Nanobody variants against a bacterial acylphosphatase

The surface that this nanobody covers on bacterial acylphosphatase consists of a helix, the edge of a neighboring β-strand and the loop between them. Glutamates and aspartates make the patch strongly acidic, while an isoleucine, valines, a histidine and a tryptophan form a less polar strip where helix meets strand.

Target sequence: METGTEKRVSARITGRVQGVGFRNFTRRRARRLDVTGWVRNESDGSVRLEAEGPTDALESLIEAVHEGPRTARVETVDVDWSDAADAFEGFRVRR

Starting nanobody sequence: EVQLVESGGGVVQPGGSLRLSCAASGFDDRIYMGYWYRQAAGIERELIASIMSNGDIKYVDSVKGRFTISRDNSENTMYLQMNSLRAEDTGLYYCAAFILLRGLYRMKLYWGQGTLVTVSS

Predicted starting complex, target first:
């Protein structure tokens, strides 16, 4: 497994994950890790995450989101990996 | 469908040792990142140990030096060696893991059902 290679993750997180500070938690961790992308609430109650960066940074971000902030209750995390496309500037919360 | 199955729980005296196992069953996919949680009666479950894909390991302070997480990808199994057990270690121990699906660039988080550890004289 190659580390340091730029990759992209597309993740869907379910549980008690909206209205609990999840998106701001994710943004803070992503920015600390120098990961670009965005996080968004979905109308079905889930959270969607798109992120690009080195493999190890993305793994650290996924560890953070599976734990979540103290107010959250993460039930499922589904992640798809792909090659980075340099698609993002910074990391932000989206609407 | 992948299942995580814990084993190795039981009753042990203070100062004793137990080794917990967490085996992935179903498709023969490997454990990518793994975690052990514990839950004592009346409190929410607590992450106590983690192992990353590169082998990096983290522990909470209360178990550091006494517990050891490890992973054997050839057997698709994760372990928790628990030494110098104390009464406050009593609880239900869960494994959780991201399983990387063979032939796909996908991973999913799975939870075990838990195995009970009782530390009493």
């Amino acid at each position: 497994m190659e580390t340091g290679t730029e990759k992209r993750v597309s993740a869907r997180i379910t549980g008690r994950v909206q209205g609990v500070g999840f998106r701001n938690f994710t943004r803070r961790r992503a920015r600390r890790l120098d990961v670009t992308g965005w996080v968004r609430n979905e109308s079905d109650g889930s959270v969607r995450l798109e992120a690009e960066g080195p493999t190890d940074a993305l793994e650290s971000l996924i560890e953070a989101v599976h734990e979540g902030p103290r107010t959250a209750r993460v039930e499922t995390v589904d992640v798809d990996w792909s090659d980075a496309a340099d698609a993002f500037e910074g990391f932000r919360v989206r609407r | 469908e992948v299942q995580l199955v814990e084993s190795g729980g039981g009753v042990v005296q203070p100062g004793g040792s137990l080794r917990l196992s967490c085996a992935a069953s179903g498709f023969d996919d490997r454990i990518y990142m793994g975690y052990w949680y514990r839950q004592a009666a009346g409190i929410e479950r607590e992450l106590i140990a983690s192992i990353m894909s590169n082998g990096d390991i983290k522990y909470v302070d209360s178990v550091k030096g006494r517990f050891t997480i490890s992973r054997d990808n050839s057997e698709n199994t994760m372990y928790l060696q628990m030494n110098s057990l104390r009464a406050e270690d009593t609880g239900l121990y869960y494994c959780a893991a991201f399983i990387l699906l063979r032939g796909l660039y996908r991973m999913k988080l799975y939870w075990g059902q838990g195995t009970l550890v009782t530390v009493s004289s």

All structures and binding outcomes described here are computed, and none has been measured. Residues are numbered sequentially along each chain, not by an antibody scheme.

In the starting design, the binder's CDR3 runs alongside the target strand, with Y105, M107 and L109 making backbone hydrogen bonds to target W81, V79 and V77, respectively. CDR1 and CDR2 face the helix around target E59 and E63, and framework residues reach target H66, E67 and R73. Every swap is made in the binder, and each mutant is compared with the reference, meaning the best design up to that point.

Y105P, in CDR3, is predicted to strengthen binding. Like the tyrosine, the proline lies against target W81 and keeps the backbone hydrogen bond to it, and elsewhere binder W111 gains a hydrogen bond to the backbone of target E75. Proline restricts its own backbone, so it may help hold the loop in a shape suited to strand pairing. This mutant becomes the reference.

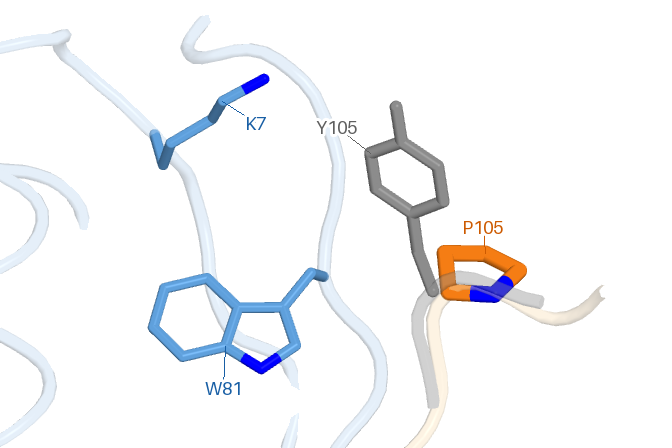
Y105P beside target K7 and W81, with the old side chain in gray, the new one in orange and target residues in blue. Throughout, dashed lines are the polar contacts of just the one model drawn; some don't hold up in repeat predictions, and the text doesn't count them.

F98Y, at the base of CDR3, brings a large predicted loss. The phenylalanine sits against target I62, H66 and V77, whereas the tyrosine mutant cannot be placed on the target with confidence. The only addition is a hydroxyl, which suggests that this largely nonpolar spot lacks either the room or a hydrogen-bond partner for it.

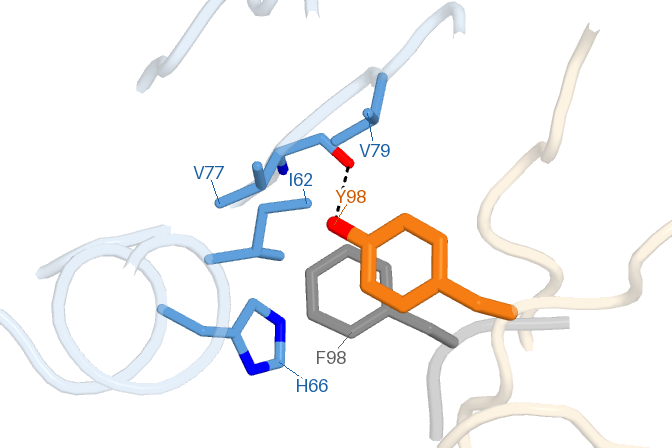
F98Y with target I62, H66, V77 and V79.

M107K is strongly disfavored by the calculation. In the reference, this CDR3 methionine touches target I62, V79 and W81 while its backbone pairs with V79. No reliable pose emerges with lysine. Although similarly long and flexible, lysine would probably bring a charge into the hydrophobic strip, a cost that the surrounding acids need not repay.

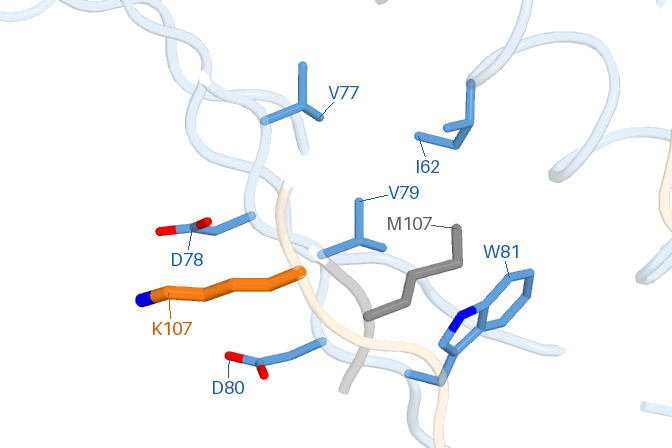
M107K laid onto the earlier design's pose, with target I62 and the strand from V77 to W81.

Y32H, in CDR1, comes out far behind in the prediction. Tyrosine both hydrogen-bonds to target E59 and rests against it, and histidine keeps the bond but loses the packing. A polar link alone therefore seems insufficient here, with the larger ring supplying useful surface contact.

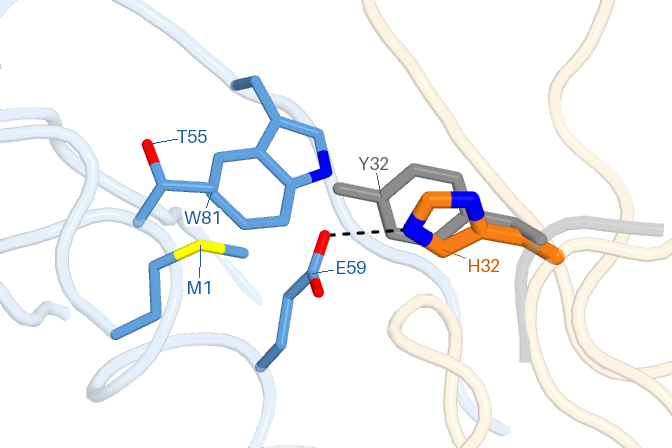
Y32H with target M1, T55, E59 and W81.

F98I is predicted to weaken binding greatly. The ring that met target I62, H66 and V77 gives way to a shorter, β-branched side chain, and the binder's placement becomes uncertain. Hydrophobicity is apparently not enough, and the reach and flat face of phenylalanine may be needed to span helix and strand.

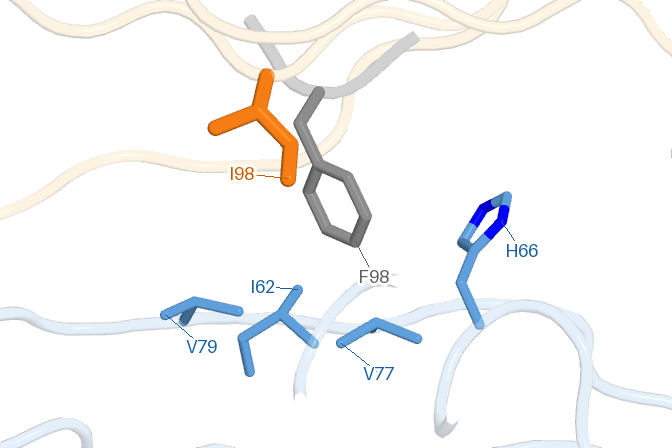
F98I among target I62, H66, V77 and V79.

R106Y, in CDR3, is computed to be highly unfavorable. Arginine lies against target D80 and forms a salt bridge with it, while the tyrosine mutant yields no dependable model of the complex. Replacing a flexible cation with a neutral ring plausibly suits this acidic side of the strand poorly, though charge and shape cannot be separated here.

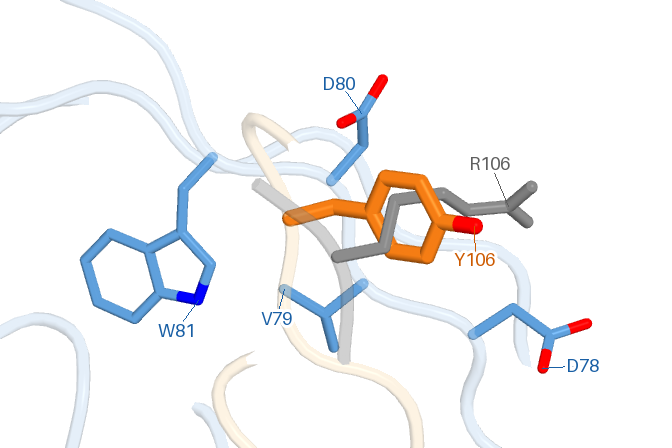
R106Y opposite target D78, V79, D80 and W81.

For M107L, the prediction is a large loss. Leucine preserves the nonpolar character of the side chain that contacts target I62, V79 and W81, yet the binder finds no convincing position. Read together with the lysine result, this suggests that the site wants a side chain that is both nonpolar and slender, without leucine's branch.

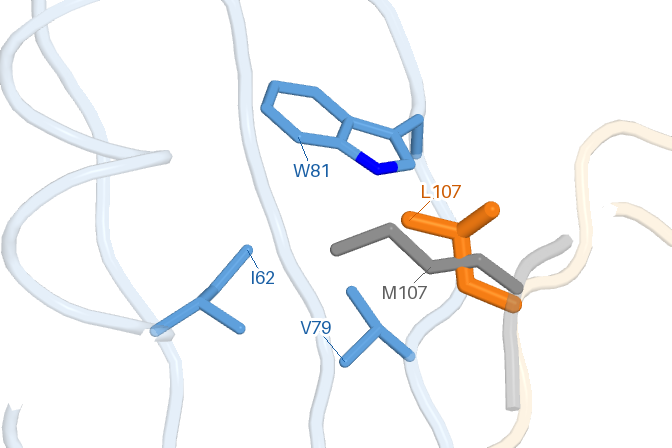
M107L with target I62, V79 and W81.

The double swap D56S/F98Y falls far behind the reference in the prediction. Binder D56, in CDR2, has no consistent contact with the target, F98 occupies the hydrophobic strip, and the mutant's pose is unresolved. F98Y behaves this way alone and could account for the whole loss. D56S does not rescue it, and its own effect remains unknown.

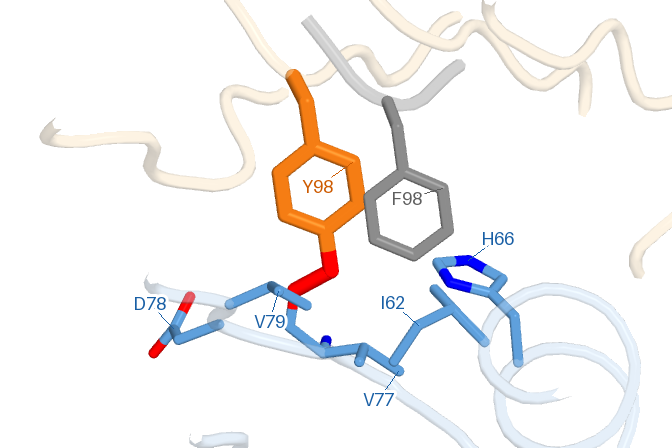
The F98Y swap of D56S/F98Y, with target I62, H66, V77, D78 and V79.

L109F, in CDR3, is predicted to weaken binding sharply. Phenylalanine retains the contact with target H66 and the backbone bond to V77, but loses leucine's packing against V77. The hydrogen bonds from binder R45 and W111 to the backbones of target V74 and E75 also disappear, as does the contact of binder M52 with target E63. Such scattered losses suggest that the bulkier ring shifts how the binder sits.

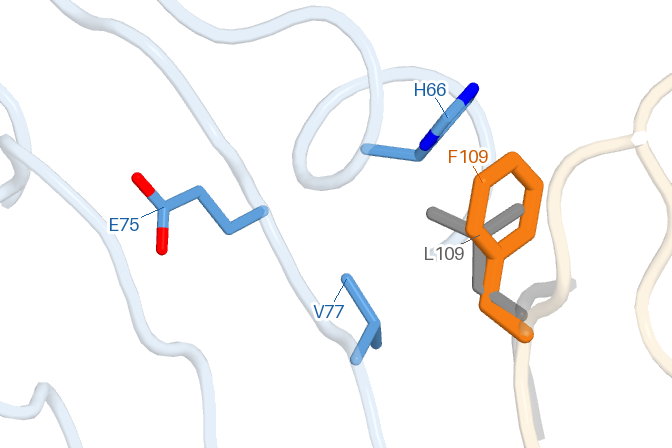
L109F next to target H66, E75 and V77.

The calculation heavily disfavors M33F/S53R. In the reference, M33 of CDR1 touches target E59 and I62, and S53 of CDR2 hydrogen-bonds to the same glutamate. The mutant has no trustworthy pose. Arginine might seem a good partner for E59, but two bulkier side chains could crowd this part of the helix, and neither swap can be blamed individually.

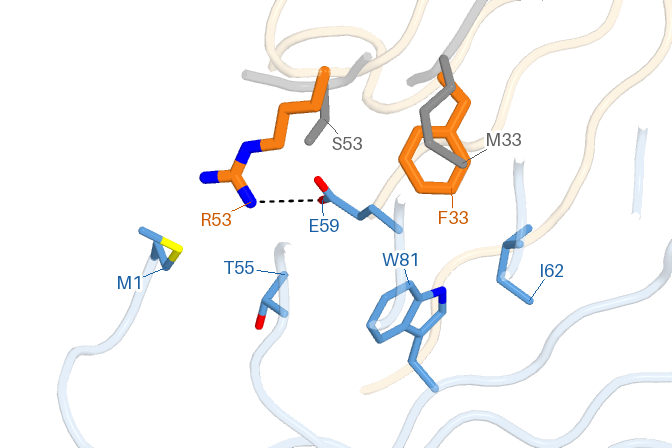
M33F and S53R with target M1, T55, E59, I62 and W81.

I57T/K108I brings a large predicted gain. Position 57, in CDR2, makes no lasting target contact with either side chain. At 108, in CDR3, isoleucine rests against target D78 as lysine did, while binder R106 loses its salt bridge to target D80, so the contacts do not explain the gain. A β-branched residue at 108 may favor the extended backbone needed for strand pairing, but the contributions of the two swaps are not separated. Both pass into the new reference.

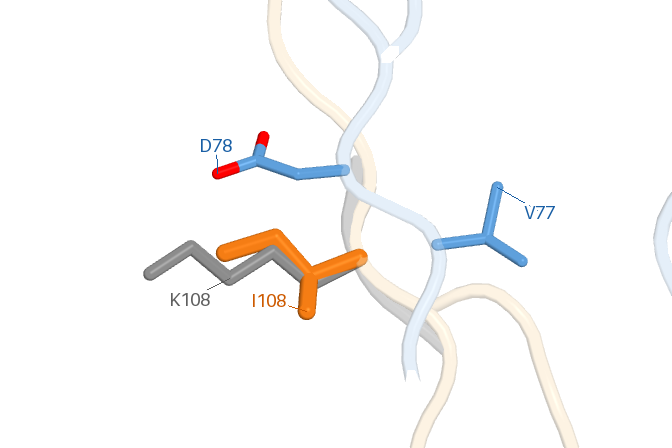
The K108I swap of I57T/K108I, with target V77 and D78.

N54G, in CDR2, leaves predicted binding about the same. Neither asparagine nor glycine engages the target consistently, which fits a position at the margin of the interface. The reference keeps N54.

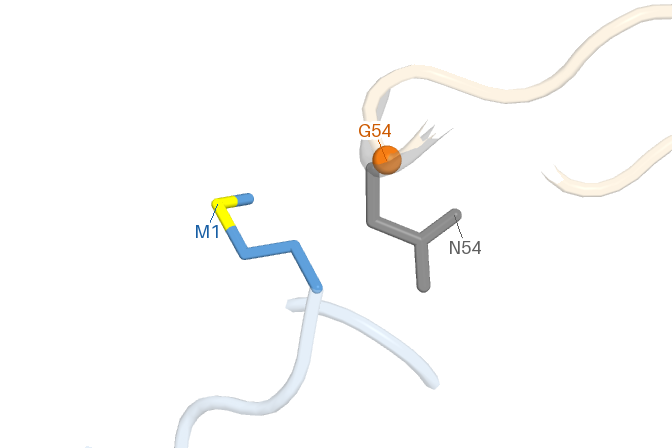
N54G with target M1.

I108E is computed to be very unfavorable. Where isoleucine lay against target D78, glutamate now puts a negative charge close to that aspartate. Repulsion is the likely cause, perhaps compounded by the loss of a strand-favoring residue. Charge is probably not the whole story at this position, since the pair of swaps that removed the positive lysine was favored.

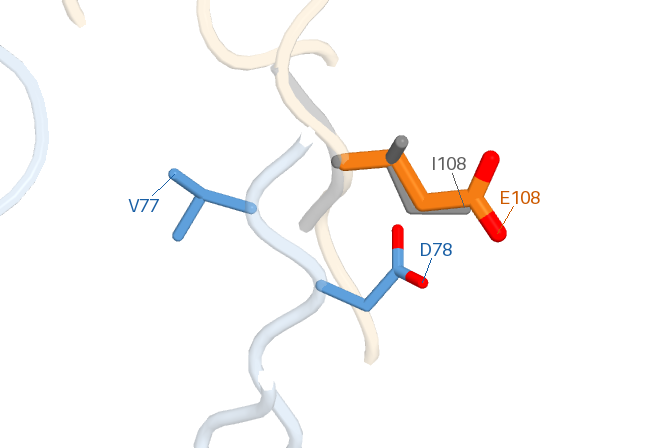
I108E beside target V77 and D78.

With Y35T, in CDR1, binding is predicted to weaken substantially. The tyrosine lies across target E63 and H66 on the helix, and with threonine the complex is no longer modelled with confidence. The much shorter side chain presumably cannot cover the same surface.

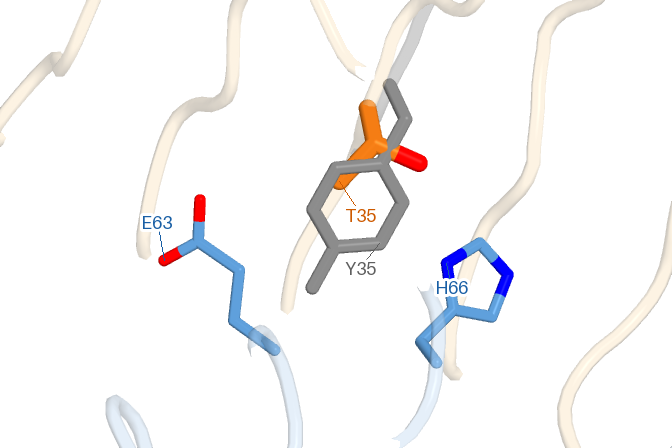
Y35T with target E63 and H66.

F98Y, now made in the reference that carries I57T/K108I, again comes out far behind in the prediction. As before, a phenylalanine seated between the target's helix and strand is replaced, and no reliable pose results. The apparent intolerance of a hydroxyl here persists despite the predicted gains elsewhere.

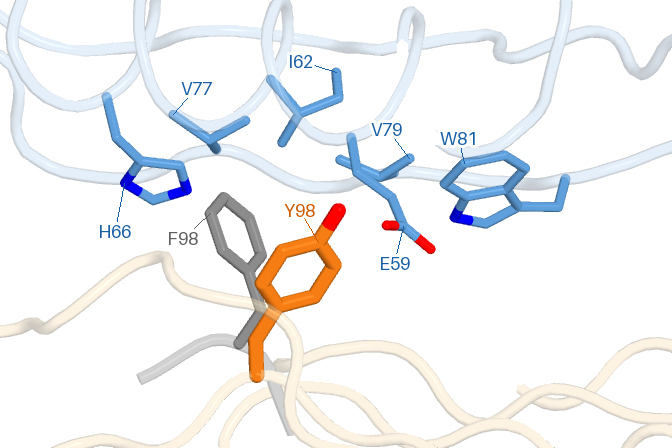
F98Y with target E59, I62, H66, V77, V79 and W81.

L109V is strongly disfavored by the calculation. Valine keeps the contacts with target H66 and V77, including the backbone bond, and adds one with T76, while binder W111 now touches target H66. However, binder M52 loses contact with target E63, and binder M107 with target I62. The shorter side chain may tilt the binder away from that part of the helix. With both a larger and a smaller residue disfavored, leucine's size and shape seem to matter.

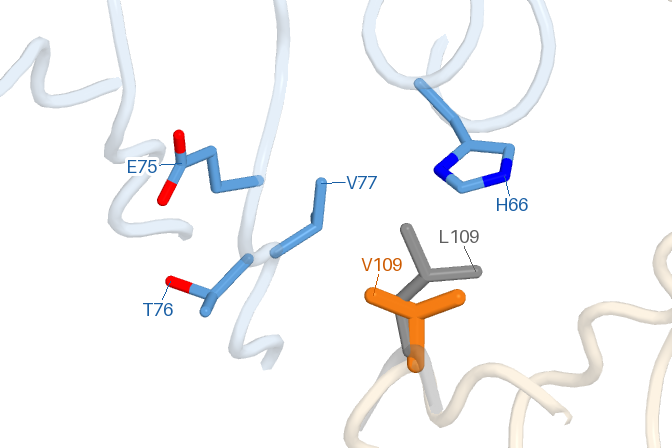
L109V with target H66, E75, T76 and V77.

M33F/P105N gives a large predicted loss. It replaces the methionine that touches target E59 and the proline that lies against target W81, and leaves the binding pose uncertain. M33F is common to both disfavored pairs involving CDR1, which makes it suspect. It is never tested alone, though, and losing the proline's rigidity could also contribute.

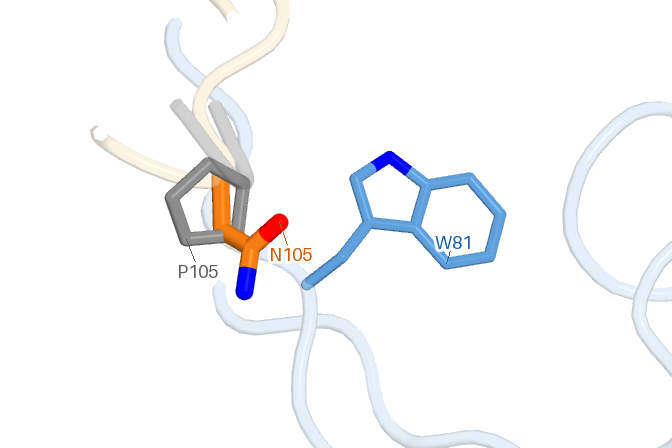
The P105N swap of M33F/P105N, with target W81.

D28V, in CDR1, comes out ahead in the prediction. Neither residue holds a contact with the target, and the only change at the interface is that binder Y37 stops packing against target H66, so the contacts offer no explanation. Removing a negative charge may help against an acidic target, or valine may alter the loop's preferred shape. The swap joins the reference.

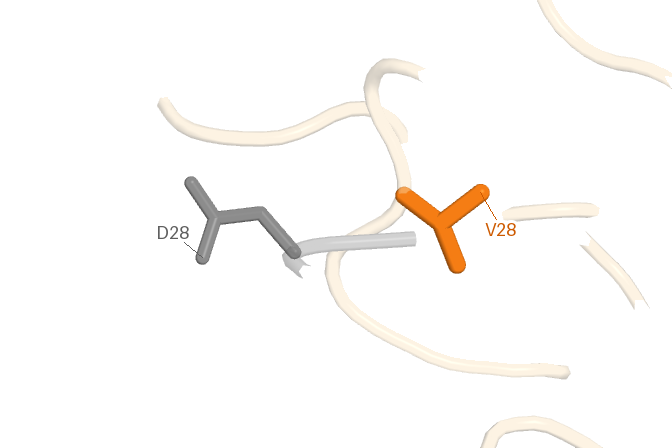
D28V, with the old binder laid onto the new pose and no target residue close enough to draw.

Y32I is predicted to weaken binding markedly. In this reference, the tyrosine hydrogen-bonds to target E59 and packs against both E59 and W81, whereas isoleucine only grazes E59. Binder L47 and R106 also lose their packing against target E67 and D80, and binder S50 loses its hydrogen bond to target E63. Alongside the histidine result, this points to a need for both the ring's reach and its polar tip.

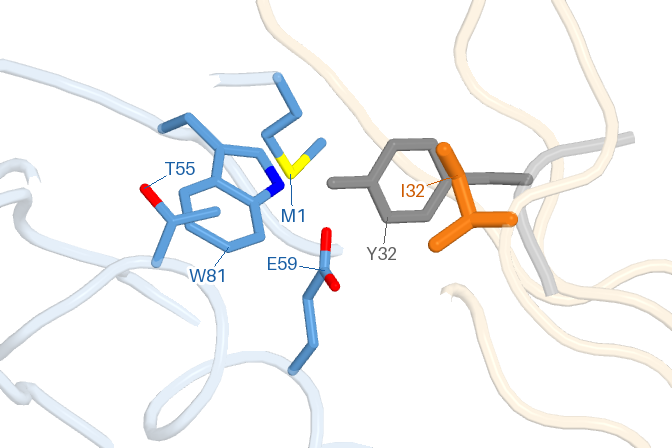
Y32I with target M1, T55, E59 and W81.

The best design of the series is D28V/I57T/Y105P/K108I, which comes out far ahead of the starting nanobody in the prediction and has a confidently modelled interface.

Final nanobody sequence: EVQLVESGGGVVQPGGSLRLSCAASGFVDRIYMGYWYRQAAGIERELIASIMSNGDTKYVDSVKGRFTISRDNSENTMYLQMNSLRAEDTGLYYCAAFILLRGLPRMILYWGQGTLVTVSS

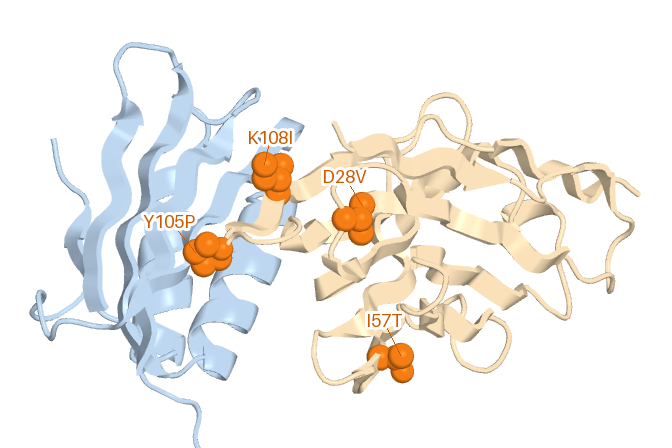
The whole final complex, with the target in pale blue, the binder in pale orange and the side chains that differ from the start as orange spheres.

Against this target, the predictions favor a CDR3 that pairs its backbone with target V77, V79 and W81 and fits closely into the strip between strand and helix. On the binder, that means a plain aromatic ring at F98, an unbranched nonpolar chain at M107 and a medium-sized aliphatic one at L109. Proline is preferred to tyrosine at 105. Facing the strand's acids, the best design has I108 against target D78 and keeps R106, which now forms its salt bridge with target D78 while touching D80.

Along the helix, the predictions favor tyrosine at binder position 32, for packing and hydrogen bonding at target E59, and at 35, for covering target E63 and H66. The final model also has hydrogen bonds from binder S53, S50 and Y37 to target E59, E63 and H66, respectively, and a salt bridge from binder K58 to target E63, though none of these is tested in isolation.

The predictions argue against polar groups in the hydrophobic strip, even conservative changes of shape at binder positions 98, 107 and 109, smaller side chains at 32 and 35, an acid opposite target D78, and enlarging 33 and 53 together. They leave more freedom at binder positions 28, 54 and 57, which make no steady contact with the target.